Target, a TonB-dependent receptor from Bacteroidales (possibly one domain of it): MISGRVISTEKEVVDFATVYLKGTSYGCSTNEKGLYHIQAPAGEYTLVVTAVGYKTVERKVRLIADDRVKENLVIAPLVTELGEVTVTTSGVSESINPHSMP
Starting binder, an antibody Fv with VH and VL chains: VH: EVQLVESGGGLVQPGGSLRLSCAASGFTFSTANMHWVRQAPGKGLEWVAGIWLNMDSTYYADSVKGRFTISADTSKNTAYLQMNSLRAEDTAVYYCARLPQGPGPKDDYWGQGTLVTVSS VL: DIQMTQSPSSLSASVGDRVTITCRASQFVNSDHLAWYQQKPGKAPKLLIYGASSLQSGVPSRFSGSGSGTDFTLTISSLQPEDFATYYCQQSFSKPFTFGQGTKVEIK

The predicted pose of the binder on its target:
Amino acid sequence: MISGRVISTEKEVVDFATVYLKGTSYGCSTNEKGLYHIQAPAGEYTLVVTAVGYKTVERKVRLIADDRVKENLVIAPLVTELGEVTVTTSGVSESINPHSMP
Amino acid sequence: EVQLVESGGGLVQPGGSLRLSCAASGFTFSTANMHWVRQAPGKGLEWVAGIWLNMDSTYYADSVKGRFTISADTSKNTAYLQMNSLRAEDTAVYYCARLPQGPGPKDDYWGQGTLVTVSS
Amino acid sequence: DIQMTQSPSSLSASVGDRVTITCRASQFVNSDHLAWYQQKPGKAPKLLIYGASSLQSGVPSRFSGSGSGTDFTLTISSLQPEDFATYYCQQSFSKPFTFGQGTKVEIK
């Protein structure tokens, strides 16, 4: 079992982040406390965290049979509102901001 | 072999209640995510609710929030959808499903569906 | 909520045609969480593409997916008679999960 908490670099709990083992169907979403746990067979994996508004994080983990591995994960916000914005430049510039405009 | 079998559909009057069941086998149920997806006759797919059993977390579409409750009994390997205050627009085939999470090979398991008809 | 909008709503094409179906998200969707499904009448949906571009096991190679961000595409390189179905995109990046409204493909 792999378990832990997902927080941001600003020390905020990240609700509904997806935490999964790359190339497998093993994974879960974090709850409102940022907690996750994943039951998987023994092996070596790449643990992946994705969340709306955050950079994806990958971390190598090793799971030994019947062991519990704790992996607390820190994820960074995308550094700008424009980091996720698509801009069309064919003579007209568009800015799409998926976050609310301040 | 993964199997999902829905039951509990039927005809009900507006304002009534119905409980759907999804009997599951062929995977570790206690740590699974389970979903209900509905399809009104001649219409598209609509995600209704999900439960992440390993985190005891539930989520709902806005159209059913406050009226529907997803739950599970791990001793019976069964997920449930309690549907209260039913409306005509809730008429649909209801599927229980396991859906993909991330880019890995693939939770793609669906039941046959169970029909819920809400009609006066 | 992330709304998924498919285009076209329906199309008719001949066997052997190249068919392209688009899916536009109302907000950024990480490609890892974009899927395409096929549904034949009276049947449950079947996964074709996961992670925007990865082909599910057992799905013919004439199916392919592409795109990122807000714009995603399903392509059938040479339409076959058994490809008569409705196709849905689906995002699992943000709750609630959402499907596109569907694209019905009819064979001429």

H: marks the binder's heavy chain and L: its light chain; residues without a prefix belong to the target. Numbering runs sequentially along each chain shown. No experiment informs this page: structures and binding effects alike are computational predictions.

The site combines strand residues (Phe16, Thr18, Tyr20, Gly27 to Asn31, Leu35 to His37 and Thr50) with loop residues (Asp15, Thr24 to Tyr26, Ala51, Val52 and Thr56). It is mostly aromatic, small and polar, with one acidic residue, Asp15. In the starting model, the heavy chain covers the middle and the Asn31 to His37 side, while the light chain covers Thr50 to Thr56 and shares Asp15 and Phe16 with it. Each variant is compared with the incumbent, the best design so far.

## Variant 1: H:Asn54Ser, H:Tyr59Arg

Both edits fall in CDR-H2. In the starting design, H:Asn54 hydrogen-bonds to the backbone of His37, and H:Tyr59 hydrogen-bonds to Asp15 while packing on Phe16. The predicted effect is strongly negative, and the incumbent stays. The model gives no reliable placement for either new residue. Arg59 could suit Asp15 by charge, but it has no aromatic ring to set against Phe16, which may matter more.

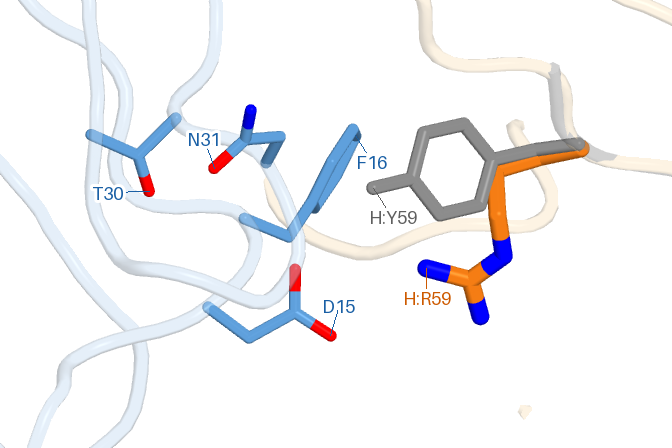
H:Tyr59Arg laid onto the incumbent's pose, near Asp15, Phe16, Thr30 and Asn31, with the old side chain gray, the new one orange and the target blue. Throughout, dashed lines are the polar contacts of just the one model drawn; the text follows the consensus of the predictions, so the two can differ.

## Variant 2: H:Trp52Asp, H:Asn54Tyr, H:Asp107Gly, L:Asp32Asn

H:Trp52 packs on Phe16, Cys28 and Ser29 and hydrogen-bonds to Ser29. H:Asn54 holds the His37 backbone, H:Asp107 in CDR-H3 grazes Ser25, and L:Asp32 in CDR-L1 hydrogen-bonds to Tyr20. With all four edits in place, the predicted effect is strongly negative; the incumbent is unchanged. The new contacts cannot be read with confidence. A likely contributor is Asp52, which is small and charged where a broad aromatic side chain had been packing.

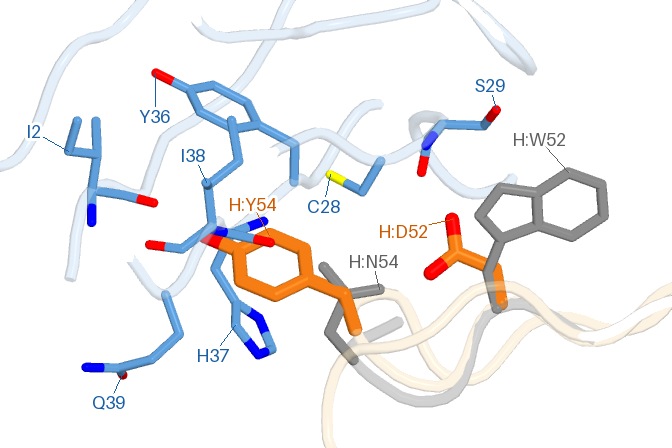
H:Asn54Tyr and H:Trp52Asp laid onto the incumbent's pose, near Cys28, Ser29, Tyr36 and His37.

## Variant 3: H:Pro105Asn, L:His33Phe

H:Pro105, in CDR-H3, makes only slight contact with Thr24 and Ser25. L:His33, in CDR-L1, packs on Thr18 and hydrogen-bonds to Thr50. Predicted effect: strongly negative, so neither edit is kept. The modelled pose is too uncertain to show what replaces these contacts. Nor do the old ones explain the size of the drop, since Phe33 gives up a hydrogen bond but could still pack.

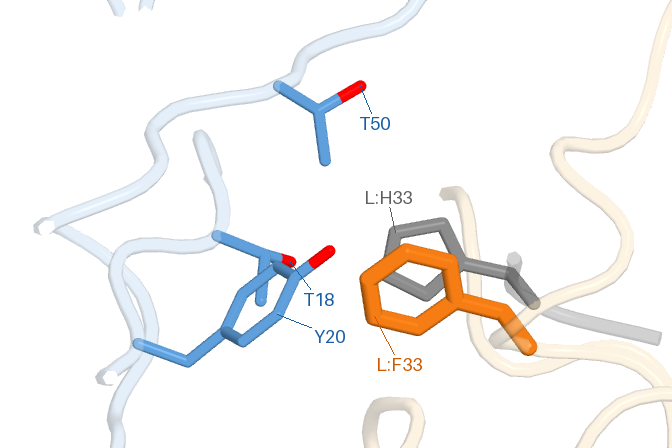
L:His33Phe beside Thr18, Tyr20 and Thr50.

## Variant 4: H:Gly104Glu, L:Lys95Ala

H:Gly104 lies at the edge of CDR-H3's contact with Gly23 and Thr24. L:Lys95, in CDR-L3, forms a salt bridge with Asp15 and packs on Phe16. This pair of edits has a strongly negative predicted effect, and the incumbent remains. No trustworthy new contacts emerge. Ala95 has no charge with which to answer Asp15, a probable part of the loss, though Glu104 may also contribute.

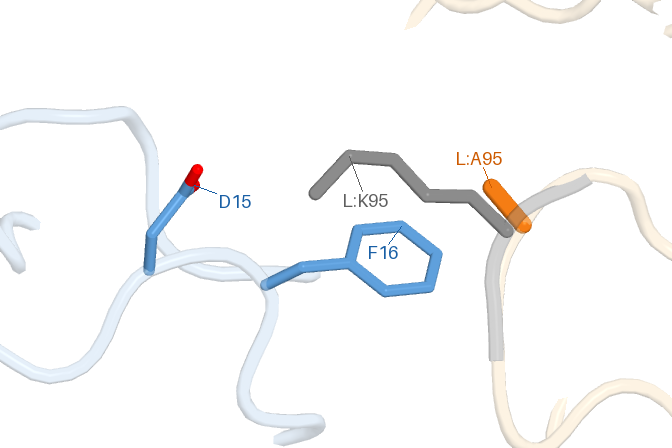
L:Lys95Ala laid onto the incumbent's pose, near Asp15 and Phe16.

## Variant 5: H:Asp107Ser, L:Phe93Arg

H:Asp107 touches Ser25 only lightly. L:Phe93, in CDR-L3, packs on Ala51 and Val52. The incumbent survives again: the predicted effect is strongly negative. Where the new side chains settle is unclear. Arg93 puts a positive charge against two nonpolar residues, which probably suits them less than an aromatic ring does.

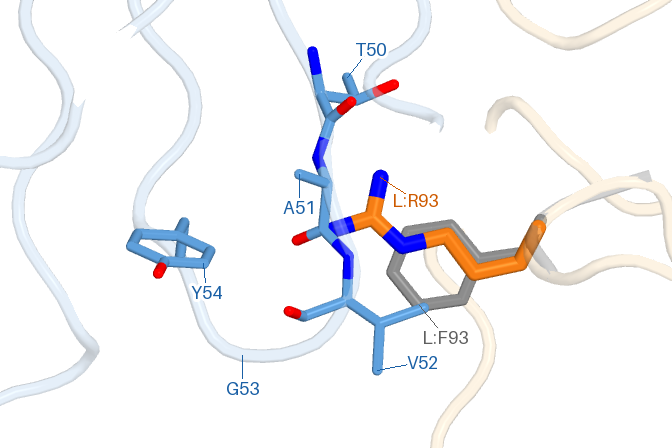
L:Phe93Arg laid onto the incumbent's pose, near Thr50, Ala51, Val52, Gly53 and Tyr54.

## Variant 6: H:Gln101Arg, L:Lys95Arg

H:Gln101, in CDR-H3, packs on Thr18 and Cys28 and hydrogen-bonds to Ser29 and the Cys28 backbone. L:Lys95 pairs with Asp15 and packs on Phe16. For the two edits together, the predicted effect is strongly negative, and the incumbent holds. The interface can no longer be read reliably. Since Arg95 keeps the positive charge, the larger, charged Arg101 is the likelier problem, but the pair does not separate them.

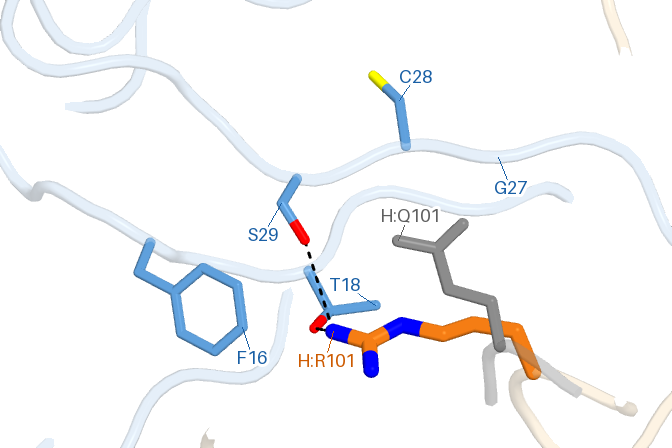
H:Gln101Arg beside Phe16, Thr18, Gly27, Cys28 and Ser29.

## Variant 7: H:Met55Trp, H:Gln101Ile, L:Phe93Trp

H:Met55, in CDR-H2, packs on Cys28, Asn31, Leu35, Tyr36 and His37. H:Gln101 has the packing and hydrogen bonds described above, and L:Phe93 rests on Ala51 and Val52. The prediction is again a strongly negative effect, leaving the incumbent in place. None of the three replacements has a dependable position. Ile101 cannot make side-chain hydrogen bonds as Gln101 did, one plausible cause among three.

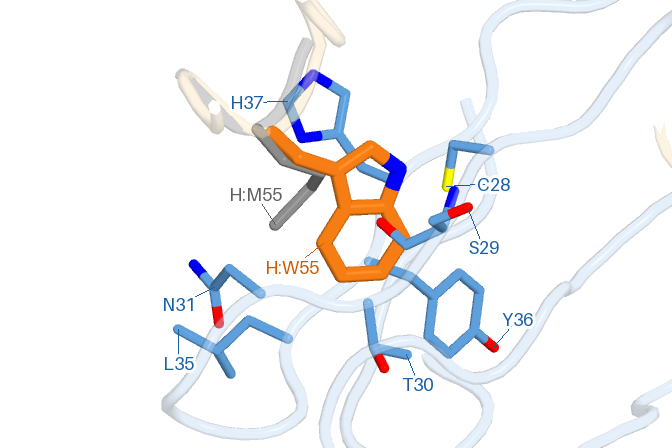
H:Met55Trp laid onto the incumbent's pose, near Cys28, Asn31, Leu35, Tyr36 and His37.

## Variant 8: H:Gln101His, H:Gly104Ser, L:Asn30Tyr, L:Phe93Glu

Here H:Gln101 gives up its contacts with Thr18, Cys28 and Ser29, and H:Gly104 its slight touch on Gly23 and Thr24. L:Asn30, in CDR-L1, hydrogen-bonds to Thr56, and L:Phe93 packs on Ala51 and Val52. The predicted effect is strongly negative; nothing carries forward. The new arrangement is not resolved. Glu93 places a negative charge against a nonpolar patch, which may account for part of the result.

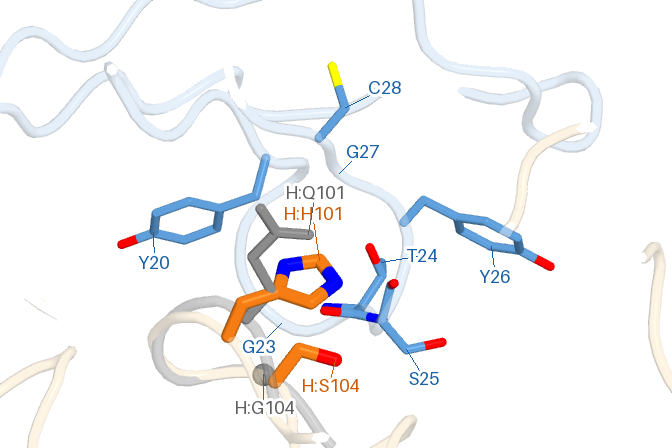
H:Gln101His and H:Gly104Ser laid onto the incumbent's pose, near Tyr20, Thr24, Ser25, Gly27 and Cys28.

## Variant 9: H:Asn54Thr, H:Pro103Val, L:Asp32Ala

Three separate contacts are involved: H:Asn54 with the His37 backbone, H:Pro103 in CDR-H3 packing on Tyr20, and L:Asp32 hydrogen-bonding to Tyr20. Changing them together has a strongly negative predicted effect, so the incumbent stands. The model cannot place the new residues securely, and the contacts do not show which edit matters most.

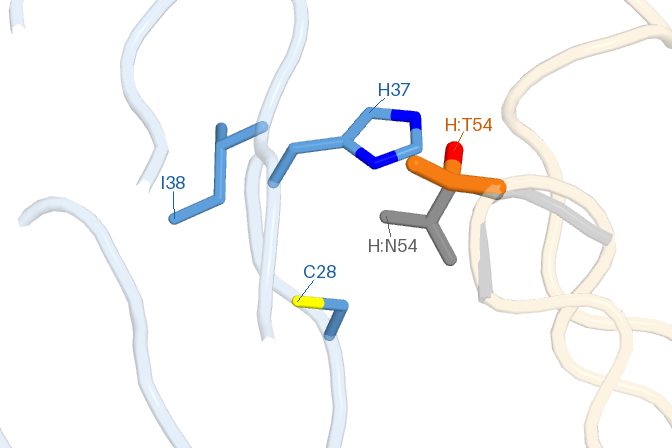
H:Asn54Thr laid onto the incumbent's pose, near Cys28, His37 and Ile38.

## Variant 10: H:Ser57His, H:Lys106Arg

Both positions are peripheral. H:Ser57, in CDR-H2, brushes Asn31, and H:Lys106, in CDR-H3, brushes Ser25. Even so, the predicted effect is strongly negative, and the incumbent is retained. No firm new contacts can be assigned. Arg106 preserves the charge of Lys106, so the bulk of His57 is a possible cause, but such slight contacts do not really explain the result.

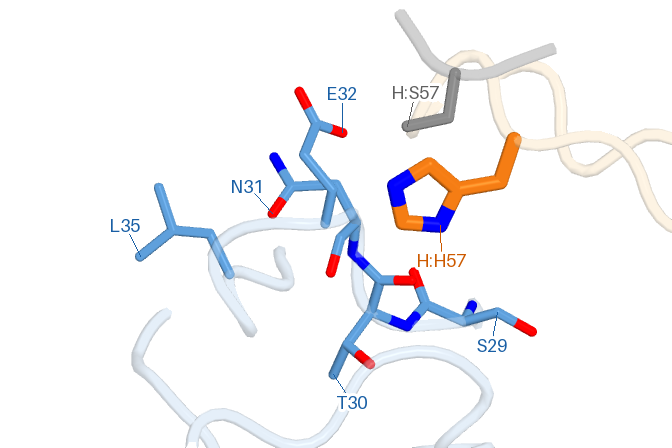
H:Ser57His beside Ser29, Thr30, Asn31, Glu32 and Leu35.

## Variant 11: H:Tyr59Leu, L:Asn30Arg, L:Ser94Arg

H:Tyr59 hydrogen-bonds to Asp15 and packs on Phe16. L:Asn30 hydrogen-bonds to Thr56, while L:Ser94, in CDR-L3, lies close to Phe16 and Val52 with little contact. The computed outcome leaves the incumbent untouched: the predicted effect is strongly negative. The replacements' contacts remain unknown. Leu59 is nonpolar but lacks the ring that Tyr59 offers Phe16, which may be part of the reason.

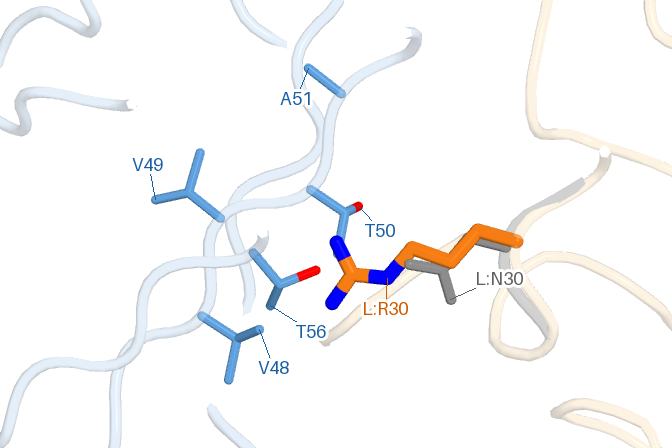
L:Asn30Arg laid onto the incumbent's pose, near Val48, Val49, Thr50, Ala51 and Thr56.

## Variant 12: H:Tyr59Phe, H:Gly104Met, L:Asp32Ala

The old residues are H:Tyr59 on Asp15 and Phe16, H:Gly104 at the fringe near Gly23 and Thr24, and L:Asp32, hydrogen-bonded to Tyr20. The predicted effect is neutral, and the incumbent is kept without these edits. The pose shifts. Phe59 still packs on Phe16, Met104 packs on Tyr20, Ser25 and Gly27, and Ala32 hardly meets Tyr20. H:Gln101 gains a hydrogen bond to Thr18 but loses its packing on Cys28. Met104's added packing may offset the lost hydrogen bonds.

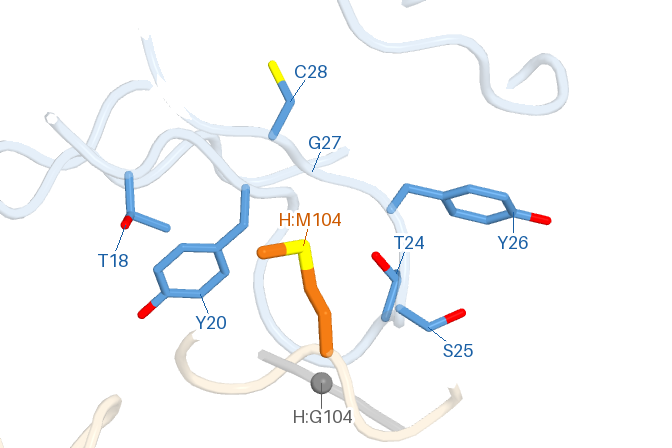
H:Gly104Met beside Tyr20, Thr24, Ser25, Tyr26 and Gly27.

## Variant 13: H:Gly102Phe, H:Asp108Ser, L:His33Phe, L:Lys95Arg

H:Gly102, in CDR-H3, only skims Tyr20, and H:Asp108 has no lasting target contact. L:His33 packs on Thr18 and hydrogen-bonds to Thr50; L:Lys95 pairs with Asp15 and packs on Phe16. The predicted effect is positive, and this variant becomes the incumbent. Phe102 packs on Tyr20, Phe33 packs on Thr18 and Thr50, and Arg95 keeps both of Lys95's contacts. Ser108 still touches nothing steadily. The pose shifts, costing H:Trp52 its packing on Cys28 and Ser29 and H:Asn54 its hydrogen bond. The added aromatic surface probably helps, though the edits are not separated.

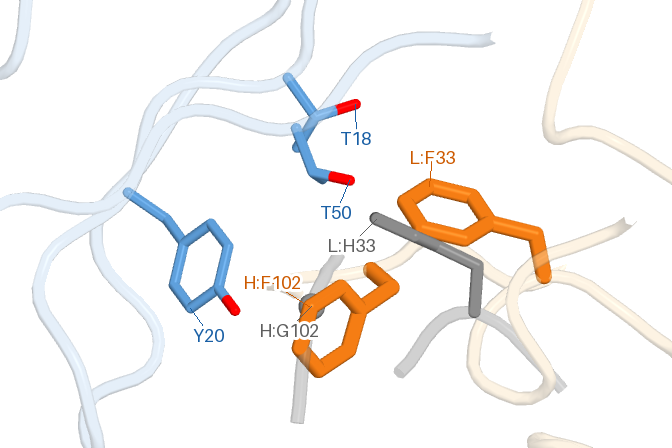
L:His33Phe and H:Gly102Phe beside Thr18, Tyr20 and Thr50.

## Variant 14: H:Phe102Trp, H:Pro105Arg

H:Phe102 packs on Tyr20, and H:Pro105 now has no steady contact. Another positive predicted effect follows, and both edits enter the incumbent. Trp102 packs on Thr18, Tyr20, Ser25, Tyr26 and Gly27 and hydrogen-bonds to the Thr24 backbone. Arg105 comes near Thr24, Ser25 and Gly27. In exchange, H:Tyr59 loses its hydrogen bond to Asp15, and H:Pro103 its packing on Tyr20 and Ser25. Trp102's larger aromatic surface is a reasonable explanation.

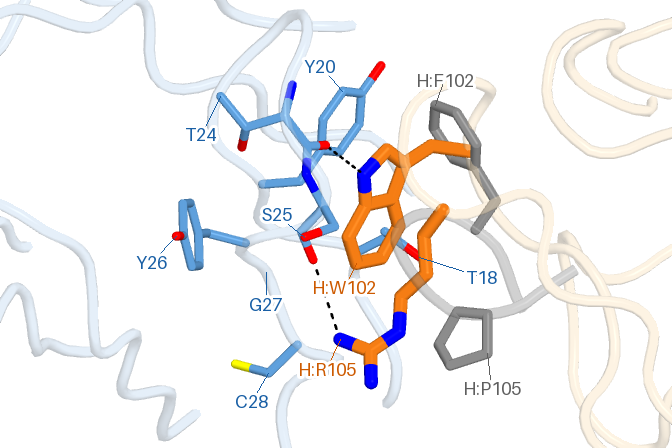
H:Phe102Trp and H:Pro105Arg beside Tyr20, Thr24, Ser25, Tyr26 and Gly27.

## Variant 15: H:Gln101His, H:Trp102Phe, L:Pro96Ser

In the current pose H:Gln101 meets only Ser29, and weakly. H:Trp102 has the broad contacts just described, and L:Pro96, in CDR-L3, has none that last. The predicted effect is positive, making this the new incumbent. His101 packs on Thr18 and hydrogen-bonds to it. Phe102 keeps all of Trp102's packing but not the hydrogen bond to the Thr24 backbone, and H:Pro103 packs on Tyr20 again. Ser96 remains without steady contact. His101's contacts with Thr18 may outweigh the lost hydrogen bond.

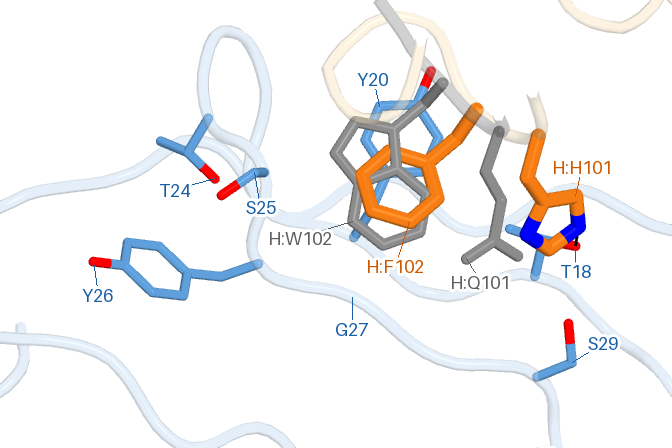
H:Trp102Phe and H:Gln101His beside Thr18, Tyr20, Ser25, Tyr26 and Gly27.

## Variant 16: H:Asn54Val, H:Gly104His, L:Phe93Val, L:Ser94Ile

H:Asn54 now reaches His37 through its own backbone. H:Gly104 lies lightly against Thr24 and Ser25, L:Phe93 packs on Thr50, Ala51 and Val52, and L:Ser94 skirts Phe16 and Val52. The predicted effect is strongly negative, so the incumbent remains. The new pose is not dependable. Val93 is nonpolar but smaller than Phe93, so lost packing may contribute.

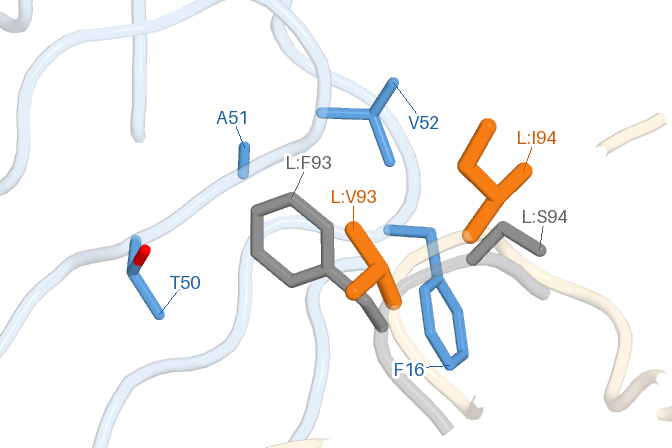
L:Phe93Val and L:Ser94Ile laid onto the incumbent's pose, near Phe16, Thr50, Ala51 and Val52.

## Variant 17: L:Phe28His, L:Phe33Trp

Both edits are in CDR-L1. L:Phe28 has no steady target contact, whereas L:Phe33 packs on Thr18 and Thr50. The predicted effect is strongly negative, and the incumbent keeps both Phe residues. Trp33 nevertheless packs on Thr18, Thr50 and also Tyr20, while His28 still makes no steady contact. The contacts therefore do not explain the loss.

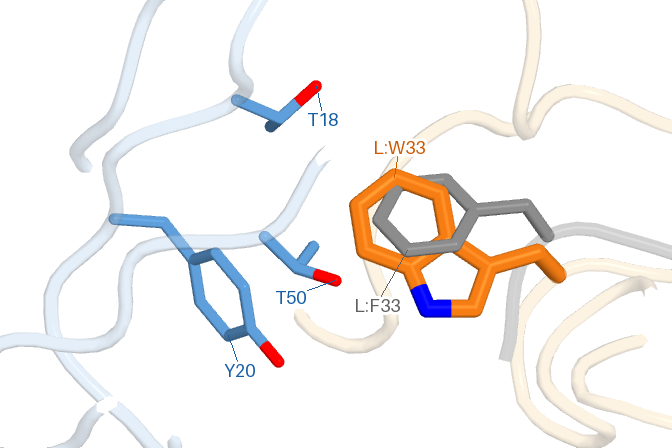
L:Phe33Trp beside Thr18, Tyr20 and Thr50.

## Variant 18: H:Ser57Asp, H:Tyr59Asp, H:Gly104Asn, L:Phe33Ala

H:Ser57 grazes Asn31. H:Tyr59 packs on Phe16, and its side chain hydrogen-bonds to the Thr30 backbone. H:Gly104 lightly touches Thr24 and Ser25, and L:Phe33 packs on Thr18 and Thr50. The predicted effect is strongly negative; the incumbent is unchanged. No new contact is secure. Asp59 lacks a ring for Phe16 and adds negative charge near Asp15, a likely contributor alongside the smaller Ala33.

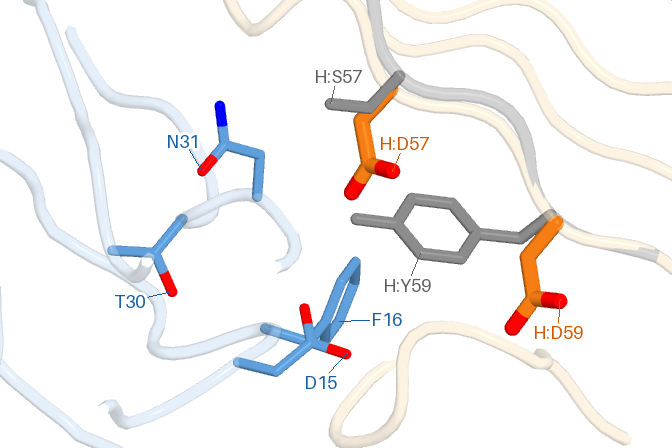
H:Tyr59Asp and H:Ser57Asp laid onto the incumbent's pose, near Asp15, Phe16, Thr30 and Asn31.

## The final design

Variant 15 is the overall best, with a large predicted improvement over the start and a confidently modelled interface. Its sequence: VH: EVQLVESGGGLVQPGGSLRLSCAASGFTFSTANMHWVRQAPGKGLEWVAGIWLNMDSTYYADSVKGRFTISADTSKNTAYLQMNSLRAEDTAVYYCARLPHFPGRKDSYWGQGTLVTVSS VL: DIQMTQSPSSLSASVGDRVTITCRASQFVNSDFLAWYQQKPGKAPKLLIYGASSLQSGVPSRFSGSGSGTDFTLTISSLQPEDFATYYCQQSFSRSFTFGQGTKVEIK

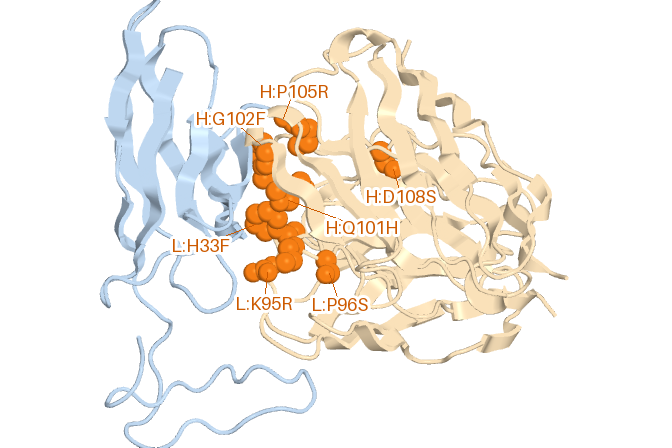
The whole final complex, with the target pale blue, the binder pale orange and the side chains that differ from the start shown as orange spheres.

## What this target wants

The predictions favor aromatic packing in the middle of the site. H:102 does best with Phe or Trp across Thr18, Tyr20 and the Ser25 to Gly27 stretch. Beside it, His at H:101 suits Thr18 in the final pose, although the same edit sits in a failed combination earlier. Arg and Ile there appear only in losing variants.

Around Phe16, an aromatic residue at H:59 looks important: Phe is tolerated, while Arg, Leu and Asp all occur in losing sets. H:Trp52 also packs there and is best kept. For Asp15, a positive charge at L:95 is the clearest match. Arg works in the final design, and Ala coincides with a large loss.

On the light-chain side, L:93 favors Phe against Thr50, Ala51 and Val52; charged residues, Val and even Trp all fall in losing variants. L:33 favors Phe in the final context, though it also appears in one early failure. Near His37, H:Met55 and H:Asn54 are best left alone, as every variant that changes them loses.

At the edges, Arg at H:105 fits the final design, where it hydrogen-bonds to the Ser25 backbone. Changes at H:57 are best avoided, though the contacts explain little there. Most edits were tested in groups, so these preferences are safer as starting points than as rules for single positions.